The target is a nucleotide-binding universal stress protein of the UspA family from Pseudomonadota.

Target sequence: MYNKILIASALNQGFSDRALAAAKLLVSENGKIIVAHVIEPVNNVVQSFVSKDVESKAYEKIKDLMAERCHDEAVESEILHGQAGREISKYANKIEADCIIIGSHKPGLEDFFLGSTSARVVRYSKCSVHVLR

Starting antibody Fv, with heavy and light chains each numbered sequentially: VH: DVQLQESGPSLVKPSQTLSLTCSVTGDSVTSRGWSWIRKFPGNRLEYMGYVAFDGNTYYNPSLKSRISITRDTSKNQYYLDLNSVTTEDTATYYCANKFLSYWGQGTLVTVSA VL: DIVLTQSPATLSVTPGNSVSLSCRASQSVSNYLHWYQQKSHESPRLLIKYASKLMSGIPSRFSGSGSGTDFTLSINSVETEDFGMYFCQQSYGWNYTFGGGTKLEIK

Predicted structure:
Amino acid sequence: MYNKILIASALNQGFSDRALAAAKLLVSENGKIIVAHVIEPVNNVVQSFVSKDVESKAYEKIKDLMAERCHDEAVESEILHGQAGREISKYANKIEADCIIIGSHKPGLEDFFLGSTSARVVRYSKCSVHVLR
Amino acid sequence: DVQLQESGPSLVKPSQTLSLTCSVTGDSVTSRGWSWIRKFPGNRLEYMGYVAFDGNTYYNPSLKSRISITRDTSKNQYYLDLNSVTTEDTATYYCANKFLSYWGQGTLVTVSA
Amino acid sequence: DIVLTQSPATLSVTPGNSVSLSCRASQSVSNYLHWYQQKSHESPRLLIKYASKLMSGIPSRFSGSGSGTDFTLSINSVETEDFGMYFCQQSYGWNYTFGGGTKLEIK
């Protein structure tokens, strides 16, 4: 079906499991699945009060969570930096993904409308976008 | 077809650094994750760690202070460095892809004075 | 660490008979359990991935079953080429672990 699927993950377990299950149904026999997480910058004022040690520990936790989400051999992970919607769309173009899987809202927040990240990905992506609720 | 080949010394002295190379053919060293595994005398297998698709490394906690895994995209190789070896590090060392479906032939490294 | 306990340590069998090898995990690994064969002087060979998926090129006399904590590798009608070591390996955590192995030998 698709040769390269990009999953935009906020690292919540429930979404990660459903997104991977969906990708496995949609991916071609020799296709690849890439799970990406975007680390967004903190504002400059907050940045000036964050120690390098705190940043390093936070990055290590993200590495561990990404590794724990990638159980299958067809699955790879990527950590990106920047504005989530923009970086997902740019990365999808860079790797020539033909499908993006993304959630409909921010993890841990129960709201009833499309989050800003998924709205941007749907709006600006050049490939198929599969939005999971 | 992915093929993996280990190379490096077969004898290393205690306290030195064990350094091994894995040459990858049939795939790019940056297209997926790559692992090192070792098999001790007595048939015990130990996963040592891997370098992920994105270049991040993950090391077995029992080795974390001594192990380094790196890669060189221009040579299509990745490397194992194990510092401060003892005779307990005598093993057959294998390179493999991250999910252990492709293995090298293995290279026996003996740590002896 | 997730501990994998294989039993028996050694299994003696006459060719033509069937055997089952056990692997038990110290916690649930879902279906992220894989089986390898290793003959003398060879690299490990992946037989079965995800508990029950037979790899291409592996004889159909091999099969796998189980999920969670209890897993079985079955060999119907053992052939002389099947003798060697068998290992299970979990990929539920990124820090993979292996079982201690079962030696399958001729009776």

All structures and effects described here are computed predictions, and none rests on a binding measurement.

Heavy Y58L replaces a tyrosine in CDR-H2 whose contacts cannot be assigned, because the starting design has no reliable placement on the target. The variant is predicted to bind less tightly than the starting design, which remains the current lead. Its placement is just as uncertain, so there are no contacts from which to explain the decline.

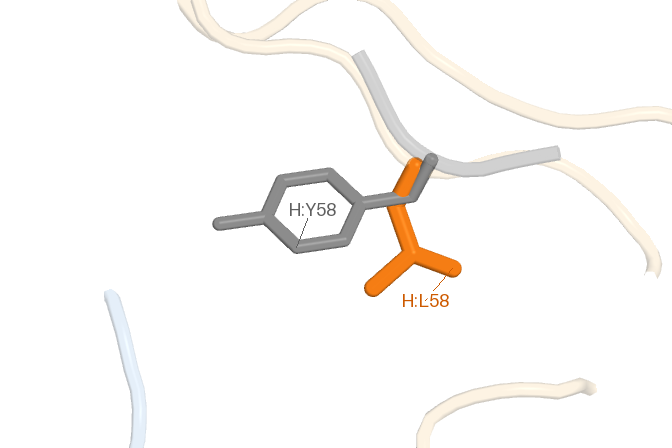
Heavy Y58L, with the old binder laid onto the new pose and no target residue near enough to draw; close-ups show the old side chain in gray, the new one in orange and target residues in blue. Each close-up shows one of several predicted models, with close polar atoms joined by dashes; the text counts only contacts that most of the models share.

Heavy K98R exchanges one basic residue for another in CDR-H3, where the lysine likewise has no assignable partner. The mutation is predicted to weaken binding and is not kept. The model still does not settle on a binding mode, leaving the cause unknown.

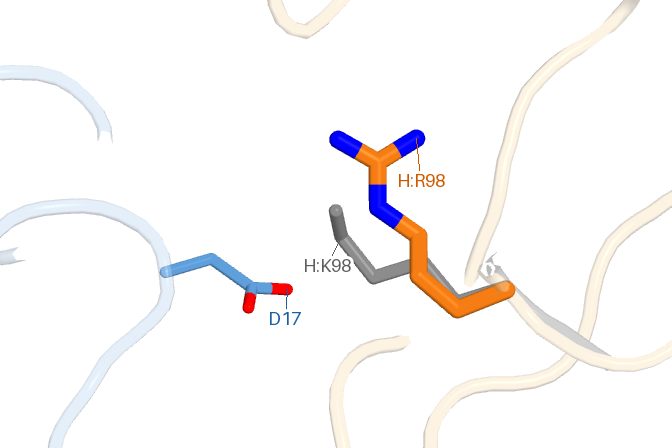
Heavy K98R near target D17, with the old binder laid onto the new pose.

Light G93K adds a long, positively charged side chain in CDR-L3, at a glycine with no defined contacts. The target is predicted to associate more readily with this variant, which becomes the current lead. The complex now adopts a credible pose, with light K93 just grazing target E68. The lysine may complement the acidic surface there, and replacing glycine may also restrict the loop, but so faint a contact does not fully explain the gain.

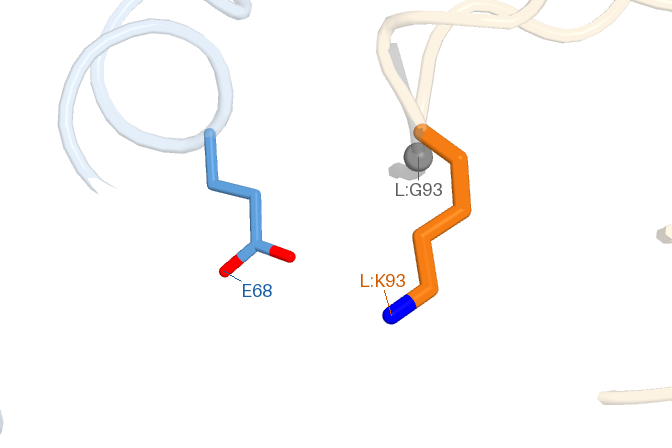
Light G93K beside target E68.

Light Y50H alters a CDR-L2 tyrosine that rests against target D72 and hydrogen bonds to the backbone of target E73. In the model, the variant engages the target less strongly than the current lead does, and it is set aside. The histidine keeps the D72 contact but loses the hydrogen bond. Two more distant hydrogen bonds also disappear, from the heavy S31 backbone to target K32 and from heavy K98 to the backbone of target C70. The cost may therefore come from a shift in how the whole Fv sits, rather than from the local bond alone.

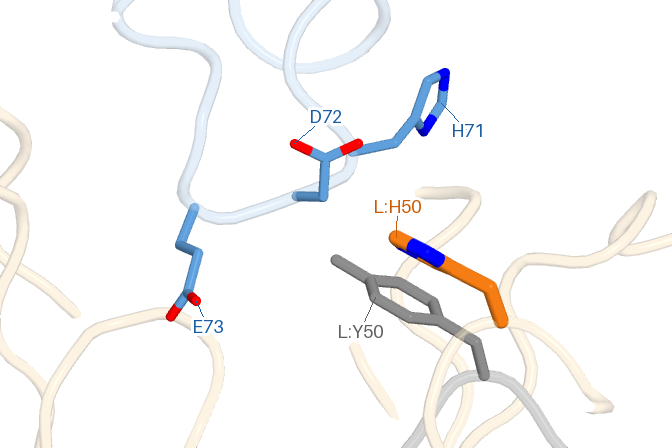
Light Y50H with target H71, D72 and E73.

Heavy N56D places a negative charge on a CDR-H2 residue that hydrogen bonds to target Y59 and lies against target K63. By prediction, the mutation severely compromises binding, and the current lead stands. The variant can no longer be placed reliably on the target. Aspartate matches asparagine in size but cannot donate a side-chain hydrogen bond, and its charge is probably unwelcome on this largely acidic face, despite the nearby K63.

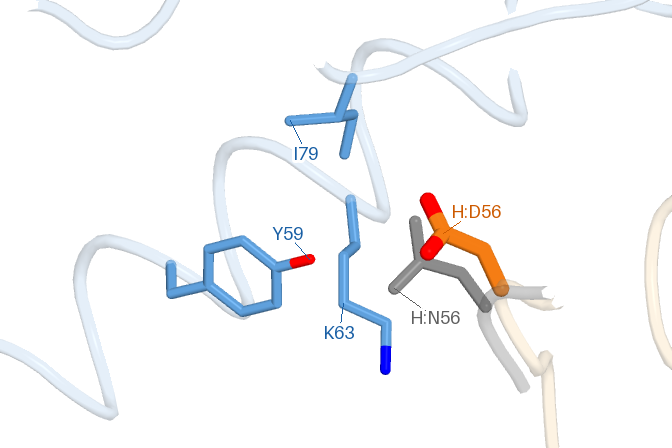
Heavy N56D laid onto the earlier design's pose, with target Y59, K63 and I79.

Heavy Y58D removes a ring that now packs against K63 and A67 in a target helix, along with a hydrogen bond to the K63 backbone. This likely makes the antibody a far looser binder than the current lead, and the tyrosine is retained. Again no dependable pose emerges. Aspartate is presumably too short and polar to cover the helix, and it would bring a negative charge close to target D64.

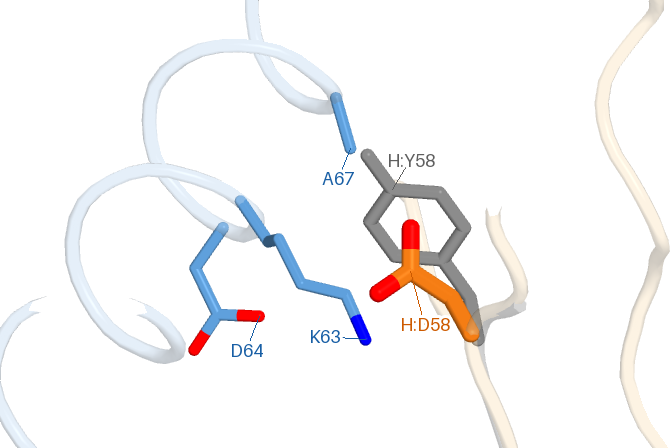
Heavy Y58D laid onto the earlier design's pose, with target K63, D64 and A67.

Heavy K98R is next tested in the light G93K background, where the heavy-chain lysine hydrogen bonds to the backbone of target C70. The modelled complex is tighter than that of the current lead, and the mutation is carried forward. Arginine preserves the C70 bond, adds another to the backbone of target V75 and forms a salt bridge with target E76, although light Y92 loses its packing on target H71. The branched guanidinium group can serve several acceptors at once, which probably accounts for the gain. The same mutation was unfavorable in the starting design, suggesting that it helps only once the loop is positioned near these partners.

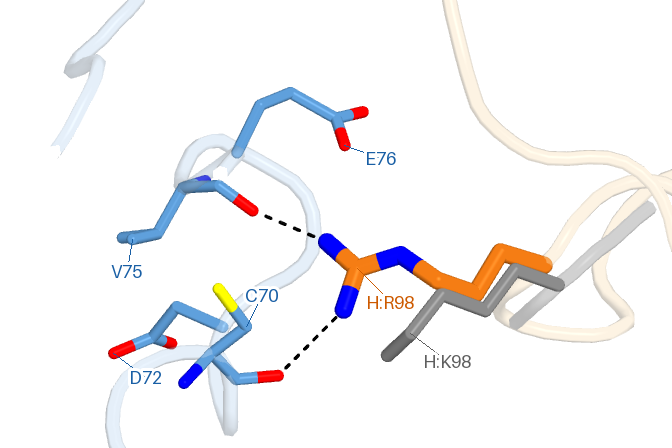
Heavy K98R with target C70, D72, V75 and E76.

Heavy D54T changes a CDR-H2 aspartate that hydrogen bonds to the backbone of target I79 but also presses against the like-charged target E78. The mutation is predicted to strengthen binding greatly, and this variant becomes the current lead. The threonine packs on target I34, and its neighbors settle onto the target too, heavy A52 against E76 and heavy F53 against K32 and A74. In exchange, heavy N56 gives up its contacts with target Y59 and K63, and heavy Y58 loses its hydrogen bond to the K63 backbone. Relief of charge repulsion likely allows the loop to reseat on the target's strands, where the threonine methyl group suits the nonpolar I34.

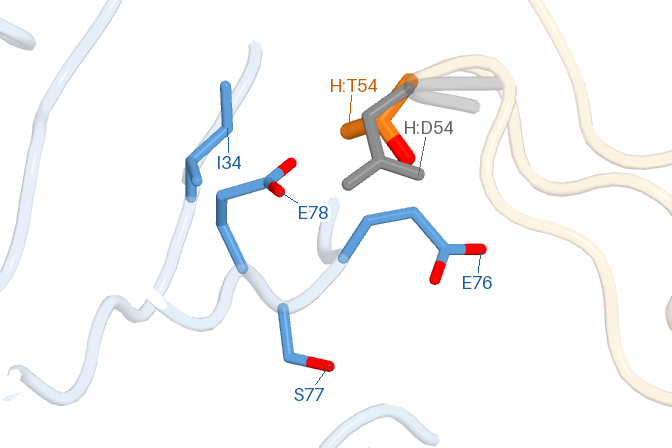
Heavy D54T with target I34, E76, S77 and E78, the old binder being laid onto the new pose.

Light Y50P replaces the CDR-L2 tyrosine, which in the current lead hydrogen bonds to the backbone of target H71. The target is expected to associate about as readily with this variant, so the current lead is unchanged. Proline makes no persistent contact with the target, and the tyrosine's bond thus seems dispensable in this pose. Unlike the earlier histidine, proline disturbs no contacts elsewhere, which may explain the different outcomes, though the backgrounds also differ.

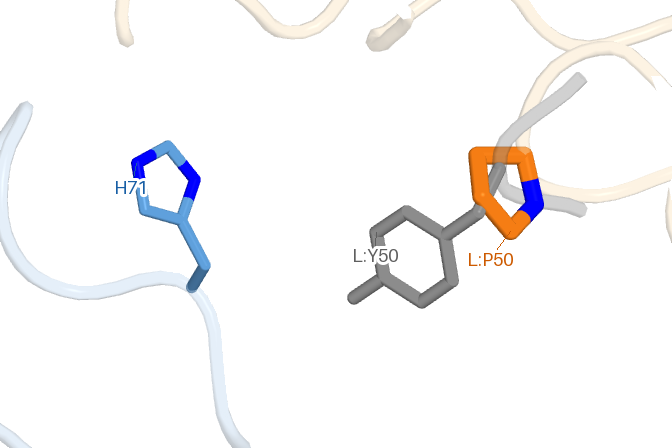
Light Y50P near target H71.

Heavy F53L shrinks a CDR-H2 side chain that lies across target K32, I34, A74, V75 and E76. The variant is computed to engage the target far less strongly than the current lead does, and it is dropped. Leucine retains only the E76 contact, and new packing of heavy F99 on target C70 does not compensate. Hydrophobicity alone seems insufficient here, as the patch spans neighboring strands and probably needs a broad, flat ring to cover it.

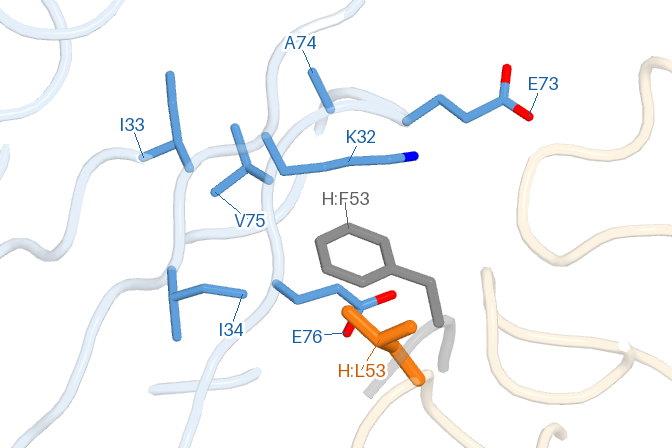
Heavy F53L with target K32, I33, I34, E73, A74, V75 and E76.

Heavy F53R substitutes a long, basic side chain for the same phenylalanine and its contacts across the strands. This mutation appears in the predictions to compromise binding heavily, and phenylalanine stays. Arginine packs on target E76 and forms a salt bridge with it, and heavy F99 again reaches target C70, but the rest of the patch is left uncovered. Also lost are the packing of heavy A52 on target E76 and the hydrogen bonds from the heavy S31 backbone to target K32 and from heavy N56 to target E78. Together with the leucine result, this suggests that the ring seats the surrounding loops in a way that an added charge pair cannot.

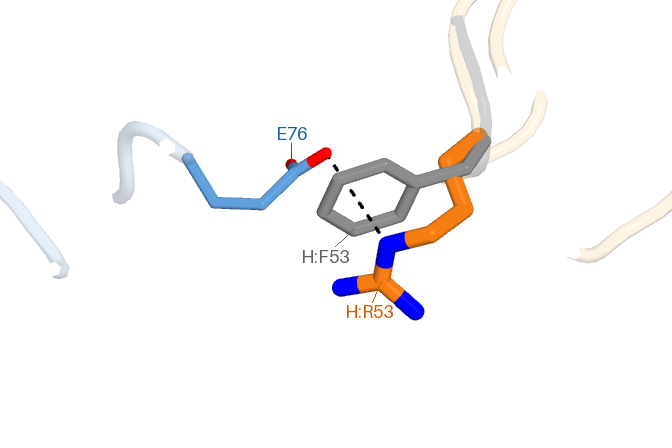
Heavy F53R with target E76, the old binder being laid onto the new pose.

Heavy Y58L is revisited in the current lead, where the tyrosine packs on target K63 and A67. The mutation likely yields a much looser binder and is not adopted. Leucine still touches K63 but no longer reaches A67. Since both leucine and aspartate are unfavorable here, the length and flat face of tyrosine seem to be needed to span this turn of the helix.

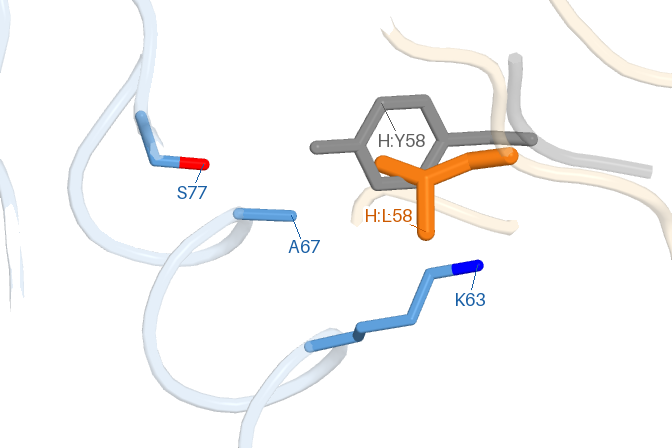
Heavy Y58L with target K63, A67 and S77.

Heavy Y50I replaces a CDR-H2 tyrosine that only brushes target A67 and E76. The predicted complex is far weaker than that of the current lead, which is retained. The variant has no well-defined pose, an effect that the tyrosine's sparse target contacts do not explain. The ring may instead support neighboring binder side chains in a way that the shorter, β-branched isoleucine cannot.

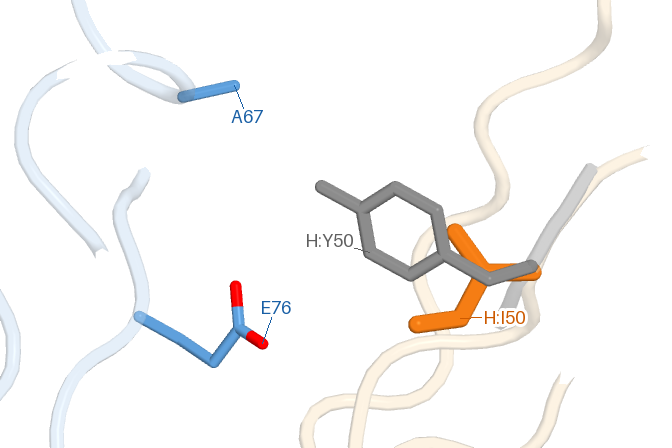
Heavy Y50I laid onto the earlier design's pose, with target A67 and E76.

Light Y92E introduces an acid in CDR-L3, at a tyrosine in marginal contact with target E68 and H71. The mutation is predicted to leave binding about unchanged and is not carried forward. Glutamate touches the same two residues just as lightly. The light W94 backbone gains a hydrogen bond to target E68, while that residue loses its hydrogen bond to target D64 and its packing on target A67, and heavy R32 loses its salt bridge with target E73. The position appears peripheral enough to tolerate a charge, although the contacts do not make clear why these losses cost so little.

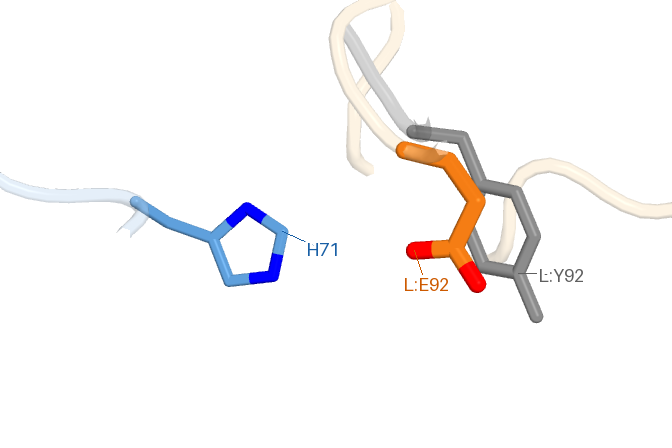
Light Y92E near target H71.

The best design combines light G93K with heavy D54T/K98R. It has a confidently modelled interface and is predicted to bind far more strongly than the starting design.

Final sequence: VH: DVQLQESGPSLVKPSQTLSLTCSVTGDSVTSRGWSWIRKFPGNRLEYMGYVAFTGNTYYNPSLKSRISITRDTSKNQYYLDLNSVTTEDTATYYCANRFLSYWGQGTLVTVSA VL: DIVLTQSPATLSVTPGNSVSLSCRASQSVSNYLHWYQQKSHESPRLLIKYASKLMSGIPSRFSGSGSGTDFTLSINSVETEDFGMYFCQQSYKWNYTFGGGTKLEIK

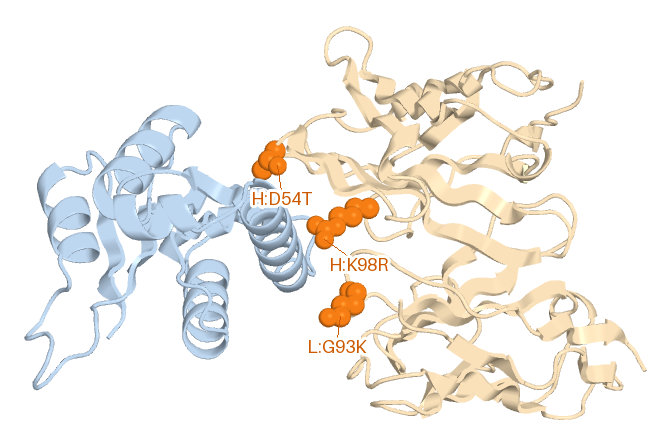
The final complex, with the target in pale blue, the binder in pale orange and the side chains that differ from the start as orange spheres.

Against this target, the predictions favor an interface carried mainly by CDR-H2 and CDR-H3. They call for aromatic rings at heavy F53, over the strand patch around target I34, and at heavy Y58, against helical K63 and A67, with heavy Y50 kept as a possible support. Heavy position 54 is best served by a small, uncharged residue such as threonine, and heavy N56 by its neutral amide, which hydrogen bonds to target E78 and the S77 backbone. Basic residues are favored where they meet the target's acids, with lysine at light 93 packing on E68 and, once the pose is established, arginine at heavy 98 linking E76 to the C70 backbone.

Heavy R32, N97 and F99 gather around the target's H71–E73 loop, light Y32 lies on target H71, and light W94 contacts target D64 and A67, but none of these was varied. Light positions 50 and 92 look more tolerant in the final pose, though neither offers a predicted gain. The predictions argue against acidic side chains at heavy 54, 56 and 58, against replacing the CDR-H2 rings with aliphatic residues, and against trading the broad packing of heavy F53 for a salt bridge.